# Substitutions in a minibinder against a DUF1878 domain-containing protein

The target is a DUF1878 domain-containing protein from Anaerobacillus.

Target sequence: METNEEKILKLEFYQELLLSVTNTAYPFYSLIINNKLSKKEVEEIFYLCKHLNNEYEKQKEEGFVTFFPLLTHFVGMLNYKLDPFQTLGALHDQGIYRDLTNELIKASKQT

Starting binder sequence: DDDDEEEEEIKKKLKEMKNILRSIIIVRKQYKAAQEKGDGKNEEKVERLKKMMRELLEMMEKLEEELRQ

Co-folded model of the target and the binder:
Amino acid sequence: METNEEKILKLEFYQELLLSVTNTAYPFYSLIINNKLSKKEVEEIFYLCKHLNNEYEKQKEEGFVTFFPLLTHFVGMLNYKLDPFQTLGALHDQGIYRDLTNELIKASKQT
Amino acid sequence: DDDDEEEEEIKKKLKEMKNILRSIIIVRKQYKAAQEKGDGKNEEKVERLKKMMRELLEMMEKLEEELRQ
């Protein structure tokens, strides 16, 4: 009978194998796994991104061309376990809120 | 001359926005350190850092409003 510790070690090995397969195609999911975020923590990150995207679309409709305050909100509110700038790149490369994340990456290079 | 004065005011606000972002990054680093070491030991420090972050974000929001109007 497999012990709980043996089950945990096997799951950790499976996680390593899955990460090696997914790192290029799913960089944001790789960050989640590597930093051991819970489902609730990930839901909060998507809520933050959705909120910022709604603001981005409103500001774009109003004619804004720069979005530095949205970047500061993202950096200030992002879960502390993730690096904000690495996460922006990962979200963008995975296609999650791609227009928003592209604009925030542009804003970060203007600092 | 009016254009020059307005441009200089915009530059001052952009510089202030960059300083606020720098402050946010510092507070975020302190918050991460407090969370990683604190099993609830530094609850007051964690709450103060959350308040500081909120204030910095509010300052940024006010600056954005001033640039629009």

All structures and binding changes reported here are computed predictions, not measurements.

## 1. Variant L57Y

L57, in the binder's second helix, packs against target M77. Compared with the starting sequence, L57Y produces much looser predicted binding. The variant has no reliably modelled position on the target. The large, rigid tyrosine ring probably does not fit the space that leucine occupies. The starting sequence remains the parent.

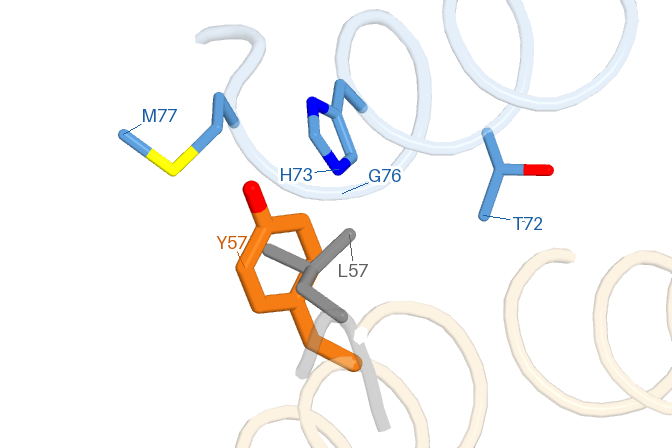
Close-up of L57Y with target T72, H73, G76 and M77, showing the old side chain in gray, the new one in orange and target residues in blue. Dashes in these pictures mark polar contacts in a single prediction; the text goes by what most predictions agree on, which may be fewer bonds.

## 2. Variant R28Q

R28, in the binder's first helix, hydrogen-bonds to the backbone of target V75, L78, N79 and L82 and packs against L78 and P84. The binder with R28Q is a far weaker predicted hit than the parent sequence. No dependable binding mode emerges. Glutamine is shorter and uncharged, and likely cannot replace an arginine that engages four backbone sites at once. R28 is retained.

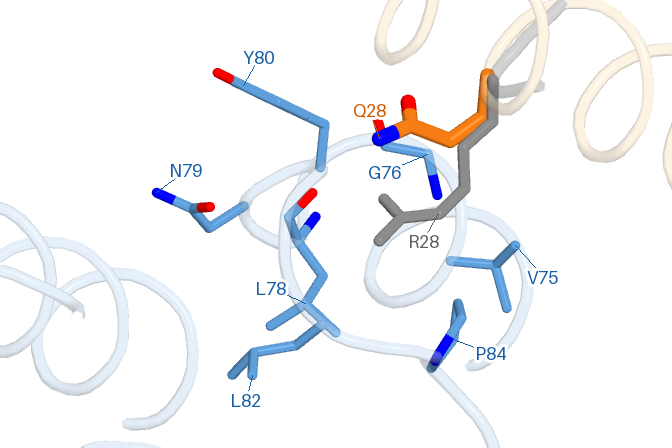
Close-up of R28Q, overlaid on the parent's pose, with target V75, L78, N79, L82 and P84.

## 3. Variant L57I

This substitution exchanges binder L57, which contacts target M77, for its isomer. Once L57I is made, the predicted interaction with the target is greatly strengthened. I57 keeps M77 and adds target T72 and H73. Isoleucine branches closer to the backbone, which may seat its hydrophobic bulk more snugly against this target helix.

Other contacts shift too. Binder K18 gains target F68, and binder L21 trades target V75 for L71 and T111. Binder K32 stops packing against target Y80, and binder E64 loses its hydrogen bond to target Q59. The L57I variant becomes the parent sequence.

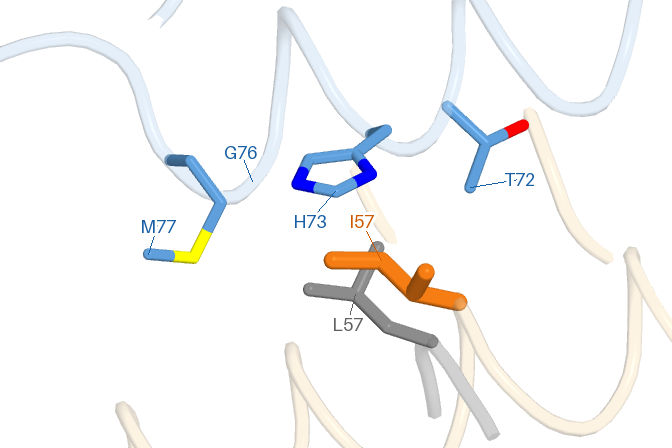
Close-up of L57I with target T72, H73, G76 and M77.

## 4. Variant R28F

In the new parent, binder R28 keeps its four backbone hydrogen bonds and packs against target V75, L78 and P84. When R28F is introduced, predicted binding to the target declines sharply. The binder adopts a different pose, with F28 against target T22, Y26 and Y29. A phenyl ring cannot donate the hydrogen bonds that apparently anchor the original arrangement. The substitution is discarded.

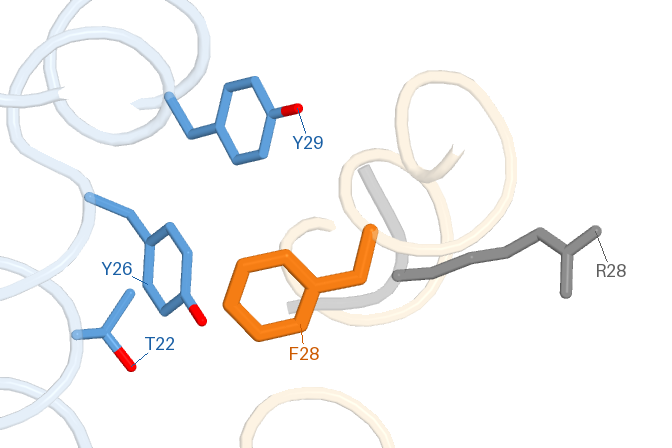
Close-up of R28F, with the two binders superimposed, showing target T22, Y26 and Y29.

## 5. Variant M60A

M60, in the binder's second helix, lies against target F68, P69 and T72. The effect of M60A on predicted binding is strongly negative. A60 only grazes T72, so the likely cost is an unfilled space over a largely hydrophobic surface.

Binder I57 also loses target T72, and binder L21 moves from target T111 back to V75. Binder K32 exchanges a hydrogen bond to the target Y80 backbone for packing on that residue, and binder E64 regains its bond to target Q59. The recovered contacts evidently do not compensate, and M60 stays.

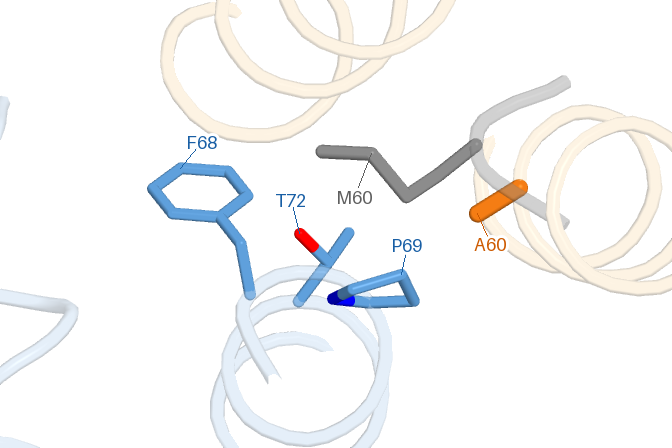
Close-up of M60A with target F68, P69 and T72.

## 6. Variant I57T

Binder I57 spans target T72, H73 and M77. In mutant I57T, predicted target binding is greatly diminished, and the binder cannot be placed with confidence. Threonine shares isoleucine's branching but is smaller and carries a hydroxyl. Together with the tyrosine result, this suggests that the site needs a medium-sized, nonpolar side chain and that branching alone is insufficient. I57 is kept.

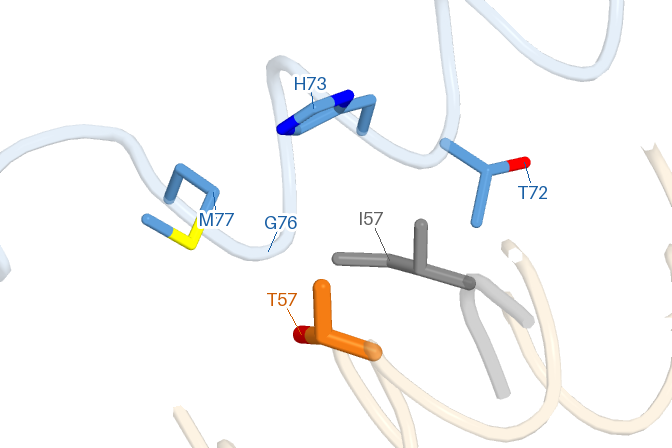
Close-up of I57T with target T72, H73, G76 and M77.

## 7. Variant I24S

I24, in the binder's first helix, packs against target T72, V75 and G76. Compared with the parent sequence, I24S produces much looser modelled binding. S24 makes only marginal contact with T72 and V75. Glycine has no side chain, so G76 leaves a shallow space on the target helix that isoleucine probably fills and the small, polar serine cannot. The parent is unchanged.

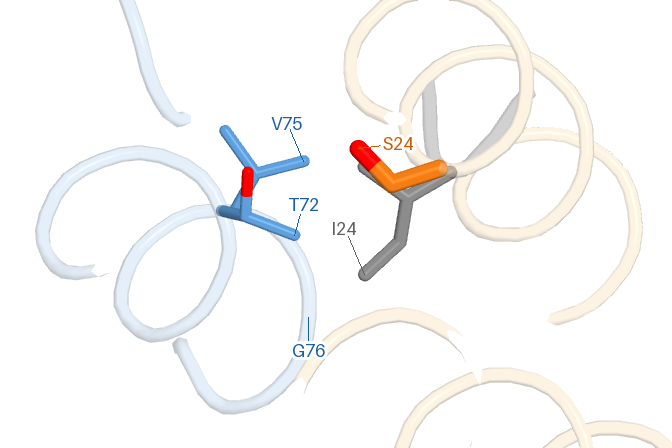
Close-up of I24S with target T72, V75 and G76.

## 8. Variant I24L

Here binder I24, resting on target T72, V75 and G76, is replaced by a residue of equal size. The binder with I24L is predicted to be a far weaker hit than the parent sequence. L24 touches the same three residues, while binder M53 loses target G76 and binder E64 gains a hydrogen bond to target Q59. These contacts do not readily explain so large a loss, although leucine's different branching may disturb the close fit around G76. I24 is retained.

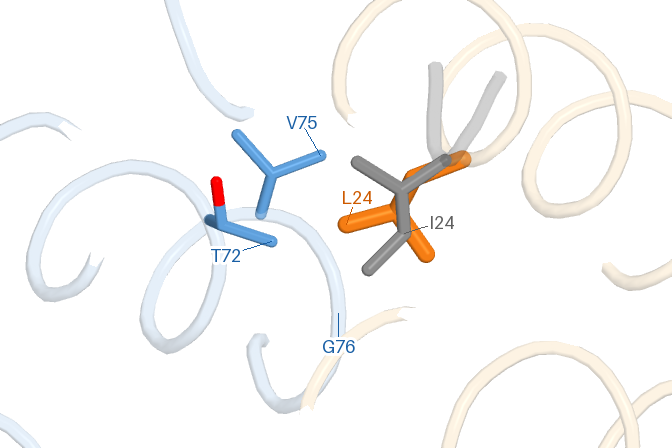
Close-up of I24L with target T72, V75 and G76.

## 9. Variant L21V

L21, in the binder's first helix, contacts target F68, L71 and T111. Once L21V is made, the computed interaction with the target is strengthened. V21 keeps F68 and T111 but no longer reaches L71. Binder K18 now packs against target T111, and binder E64 hydrogen-bonds to target Q59. A more compact side chain that is still hydrophobic may let the helix settle more comfortably. The parent sequence is now L21V+L57I.

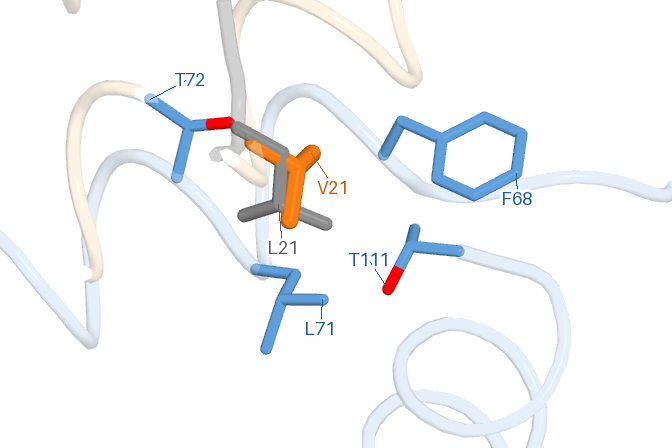
Close-up of L21V with target F68, L71, T72 and T111.

## 10. Variant R28F

Binder R28 still hydrogen-bonds to the backbone of target V75, L78, N79 and L82, now in a parent that carries V21. When R28F is introduced into this sequence, predicted binding declines steeply. This time no credible pose is found. The result agrees with both earlier substitutions at this position and suggests that hydrophobic bulk cannot stand in for arginine's hydrogen bonds. R28 stays.

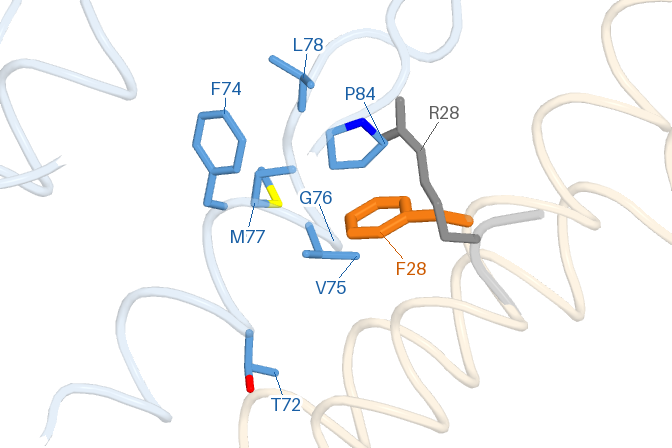
Close-up of R28F, overlaid on the parent's pose, with target V75, G76, L78 and P84.

## 11. Variant I25V

I25, in the binder's first helix, packs against target F85. The effect of I25V on predicted binding is essentially neutral. V25 maintains the F85 contact, so isoleucine's extra carbon appears to contribute little. With no clear advantage, the substitution is not carried forward.

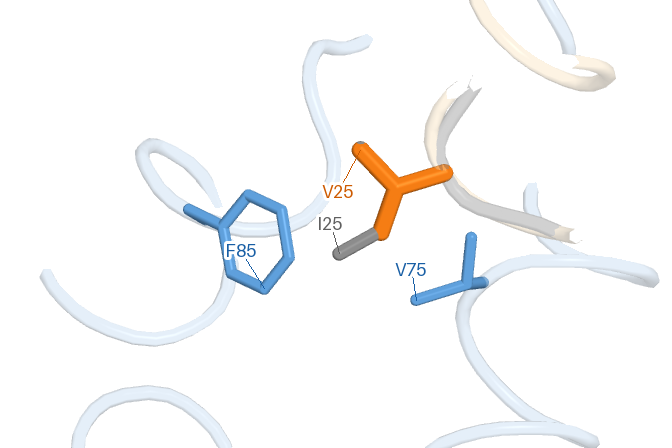
Close-up of I25V with target V75 and F85.

## 12. Variant M17Y

M17, in the binder's first helix, rests against the ring of target F68. In mutant M17Y, modelled target binding is severely diminished. The binder's placement becomes uncertain. Although two aromatic rings can pack well together, tyrosine may be too rigid for a space to which flexible methionine adapts. The parent keeps M17.

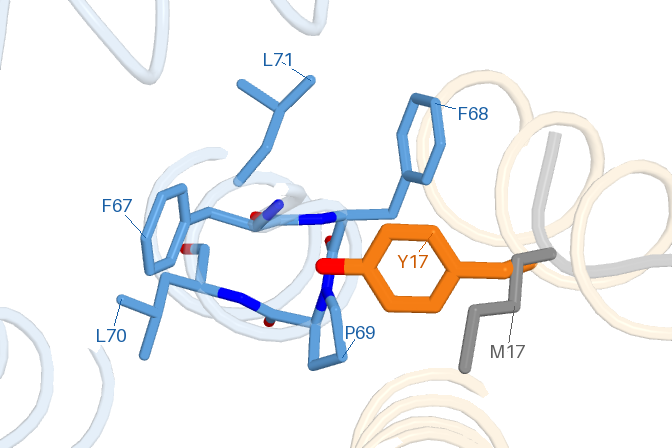
Close-up of M17Y, overlaid on the parent's pose, with target F67, F68, P69, L70 and L71.

## 13. Variant M17L

Binder M17, a partner of target F68, is next replaced by an aliphatic residue of similar volume. Compared with the parent sequence, M17L produces far looser predicted binding. Again no trustworthy complex is modelled. Because leucine and tyrosine both fare poorly, the position probably depends on methionine's slender, unbranched shape as well as its hydrophobicity. The substitution is dropped.

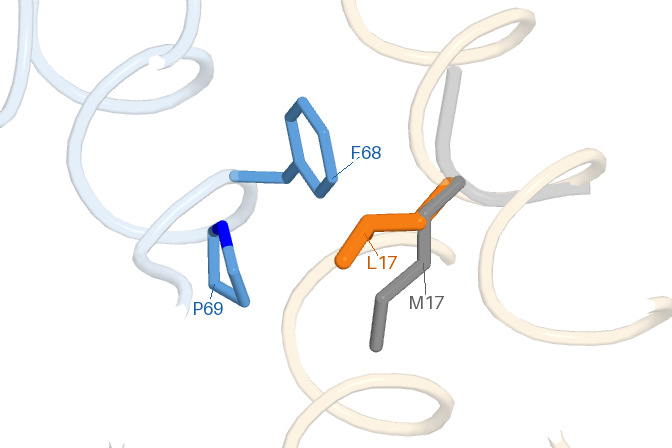
Close-up of M17L, overlaid on the parent's pose, with target F68 and P69.

## 14. Variant I24K

Binder I24 covers target T72, V75 and G76. The binder with I24K is a much weaker predicted hit than the parent sequence. It takes up another pose, in which K24 has no consistent contact with the target. In the original arrangement, lysine would likely bury a charge with no acidic partner. None of the three replacements approaches isoleucine, which is retained.

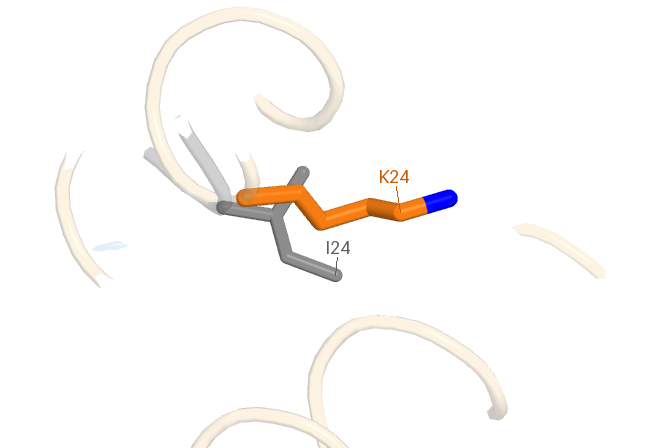
Close-up of I24K, with the two binders superimposed.

## 15. Variant V21Q

Binder V21 packs against target F68 and T111. Once V21Q is made, the predicted interaction with the target is badly undermined, and no well-defined pose remains. Glutamine is longer than valine and brings a polar amide into mostly nonpolar surroundings. Both leucine and valine support a modelled complex, so polarity is the likelier problem. V21 stays.

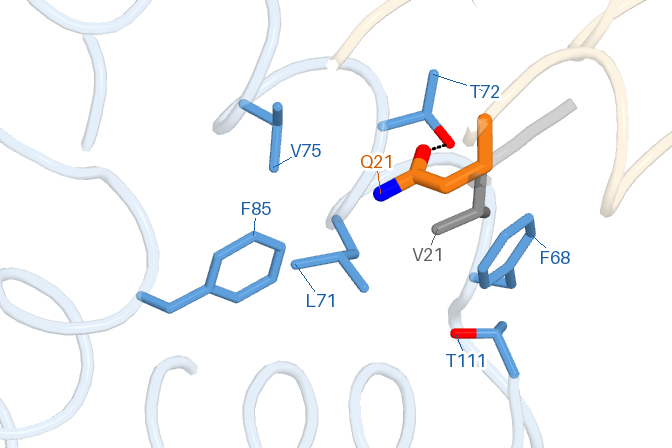
Close-up of V21Q with target F68, L71, T72, V75, F85 and T111.

## 16. Variant L14M

L14, in the binder's first helix, only brushes target T66 and F68. When L14M is introduced into the parent sequence, predicted binding holds roughly steady. M14 packs more fully against F68, but the contact probably lies too near the edge of the interface to matter much. The parent keeps L14.

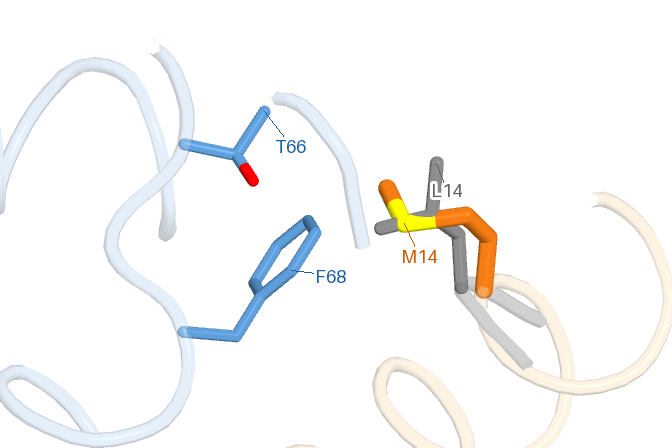
Close-up of L14M with target T66 and F68.

## 17. Variant Y31L

Y31, in the binder's first helix, packs against Y80 in a target loop. The effect of Y31L on computed binding is strongly negative. The variant cannot be reliably positioned on the target. Leucine lacks tyrosine's reach and broad aromatic face, which may be needed to hold this end of the binder against the loop. Y31 is kept.

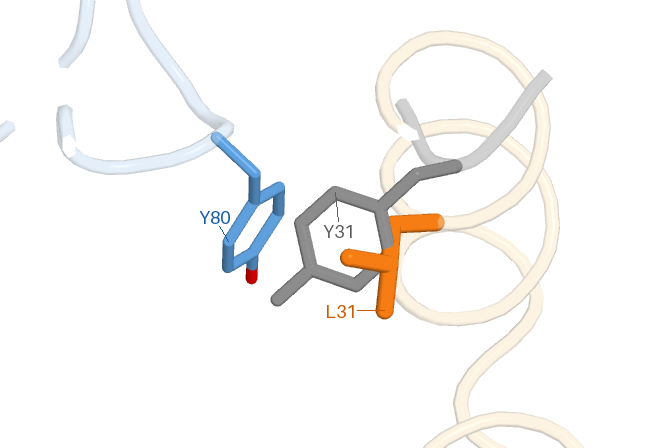
Close-up of Y31L with target Y80.

## 18. Variant E64Q

E64, in the binder's second helix, hydrogen-bonds to target Q59 and packs against target F64 and P69. In mutant E64Q, predicted target binding is enhanced. Q64 keeps all three partners, and binder K18 stops packing against target Q110, so the contacts alone do not explain the gain. A neutral amide may be easier to accommodate than a carboxylate beside the nonpolar F64 and P69 and the nearby acidic E62 of the target. The substitution is carried forward.

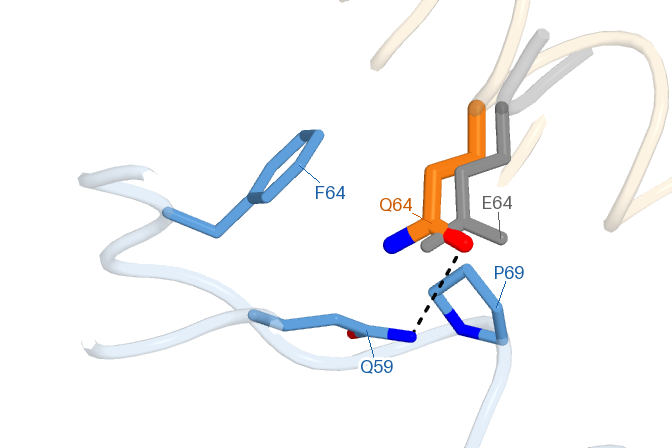
Close-up of E64Q with target Q59, F64 and P69.

## The resulting design and the target's preferences

The best design is L21V+L57I+E64Q. It is predicted to bind far better than the starting sequence, and its interface is modelled with confidence.

Final binder sequence: DDDDEEEEEIKKKLKEMKNIVRSIIIVRKQYKAAQEKGDGKNEEKVERLKKMMRELIEMMEKLQEELRQ

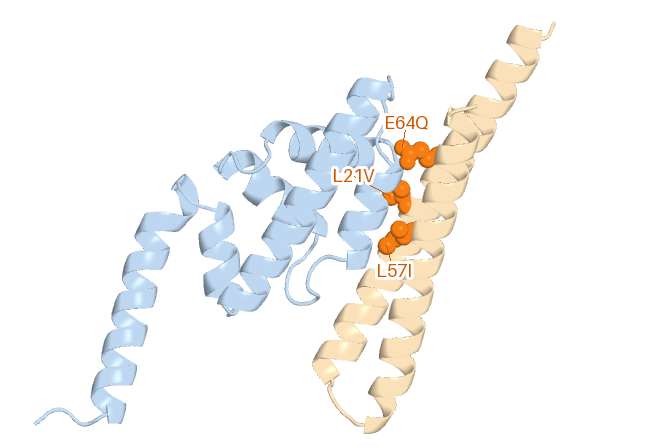
The final complex, with the target in pale blue, the binder in pale orange and side chains that differ from the start as orange spheres.

The predictions favor closely fitted hydrophobic side chains along the target helix from F68 to M77. On the binder, these are methionines at 17 and 60 against target F68, a compact valine at 21, isoleucine at 24 over target V75 and G76, and isoleucine at 57 against target T72, H73 and M77. Shape appears to matter as much as hydrophobicity, since leucine does much worse at 17, 24 and 57.

At the adjoining target loop, the predictions favor binder R28 for its hydrogen bonds to the target backbone and binder Y31 for packing against target Y80. At binder position 64, neutral glutamine is preferred to glutamate for the bond to target Q59. Binder positions 14 and 25 each tolerate the one conservative substitution tried.

The changes to avoid, on these predictions, are polar or charged residues at binder positions 21, 24 and 57, tyrosine at 17 or 57, truncation of M60, and loss of either R28 or the aromatic ring at 31.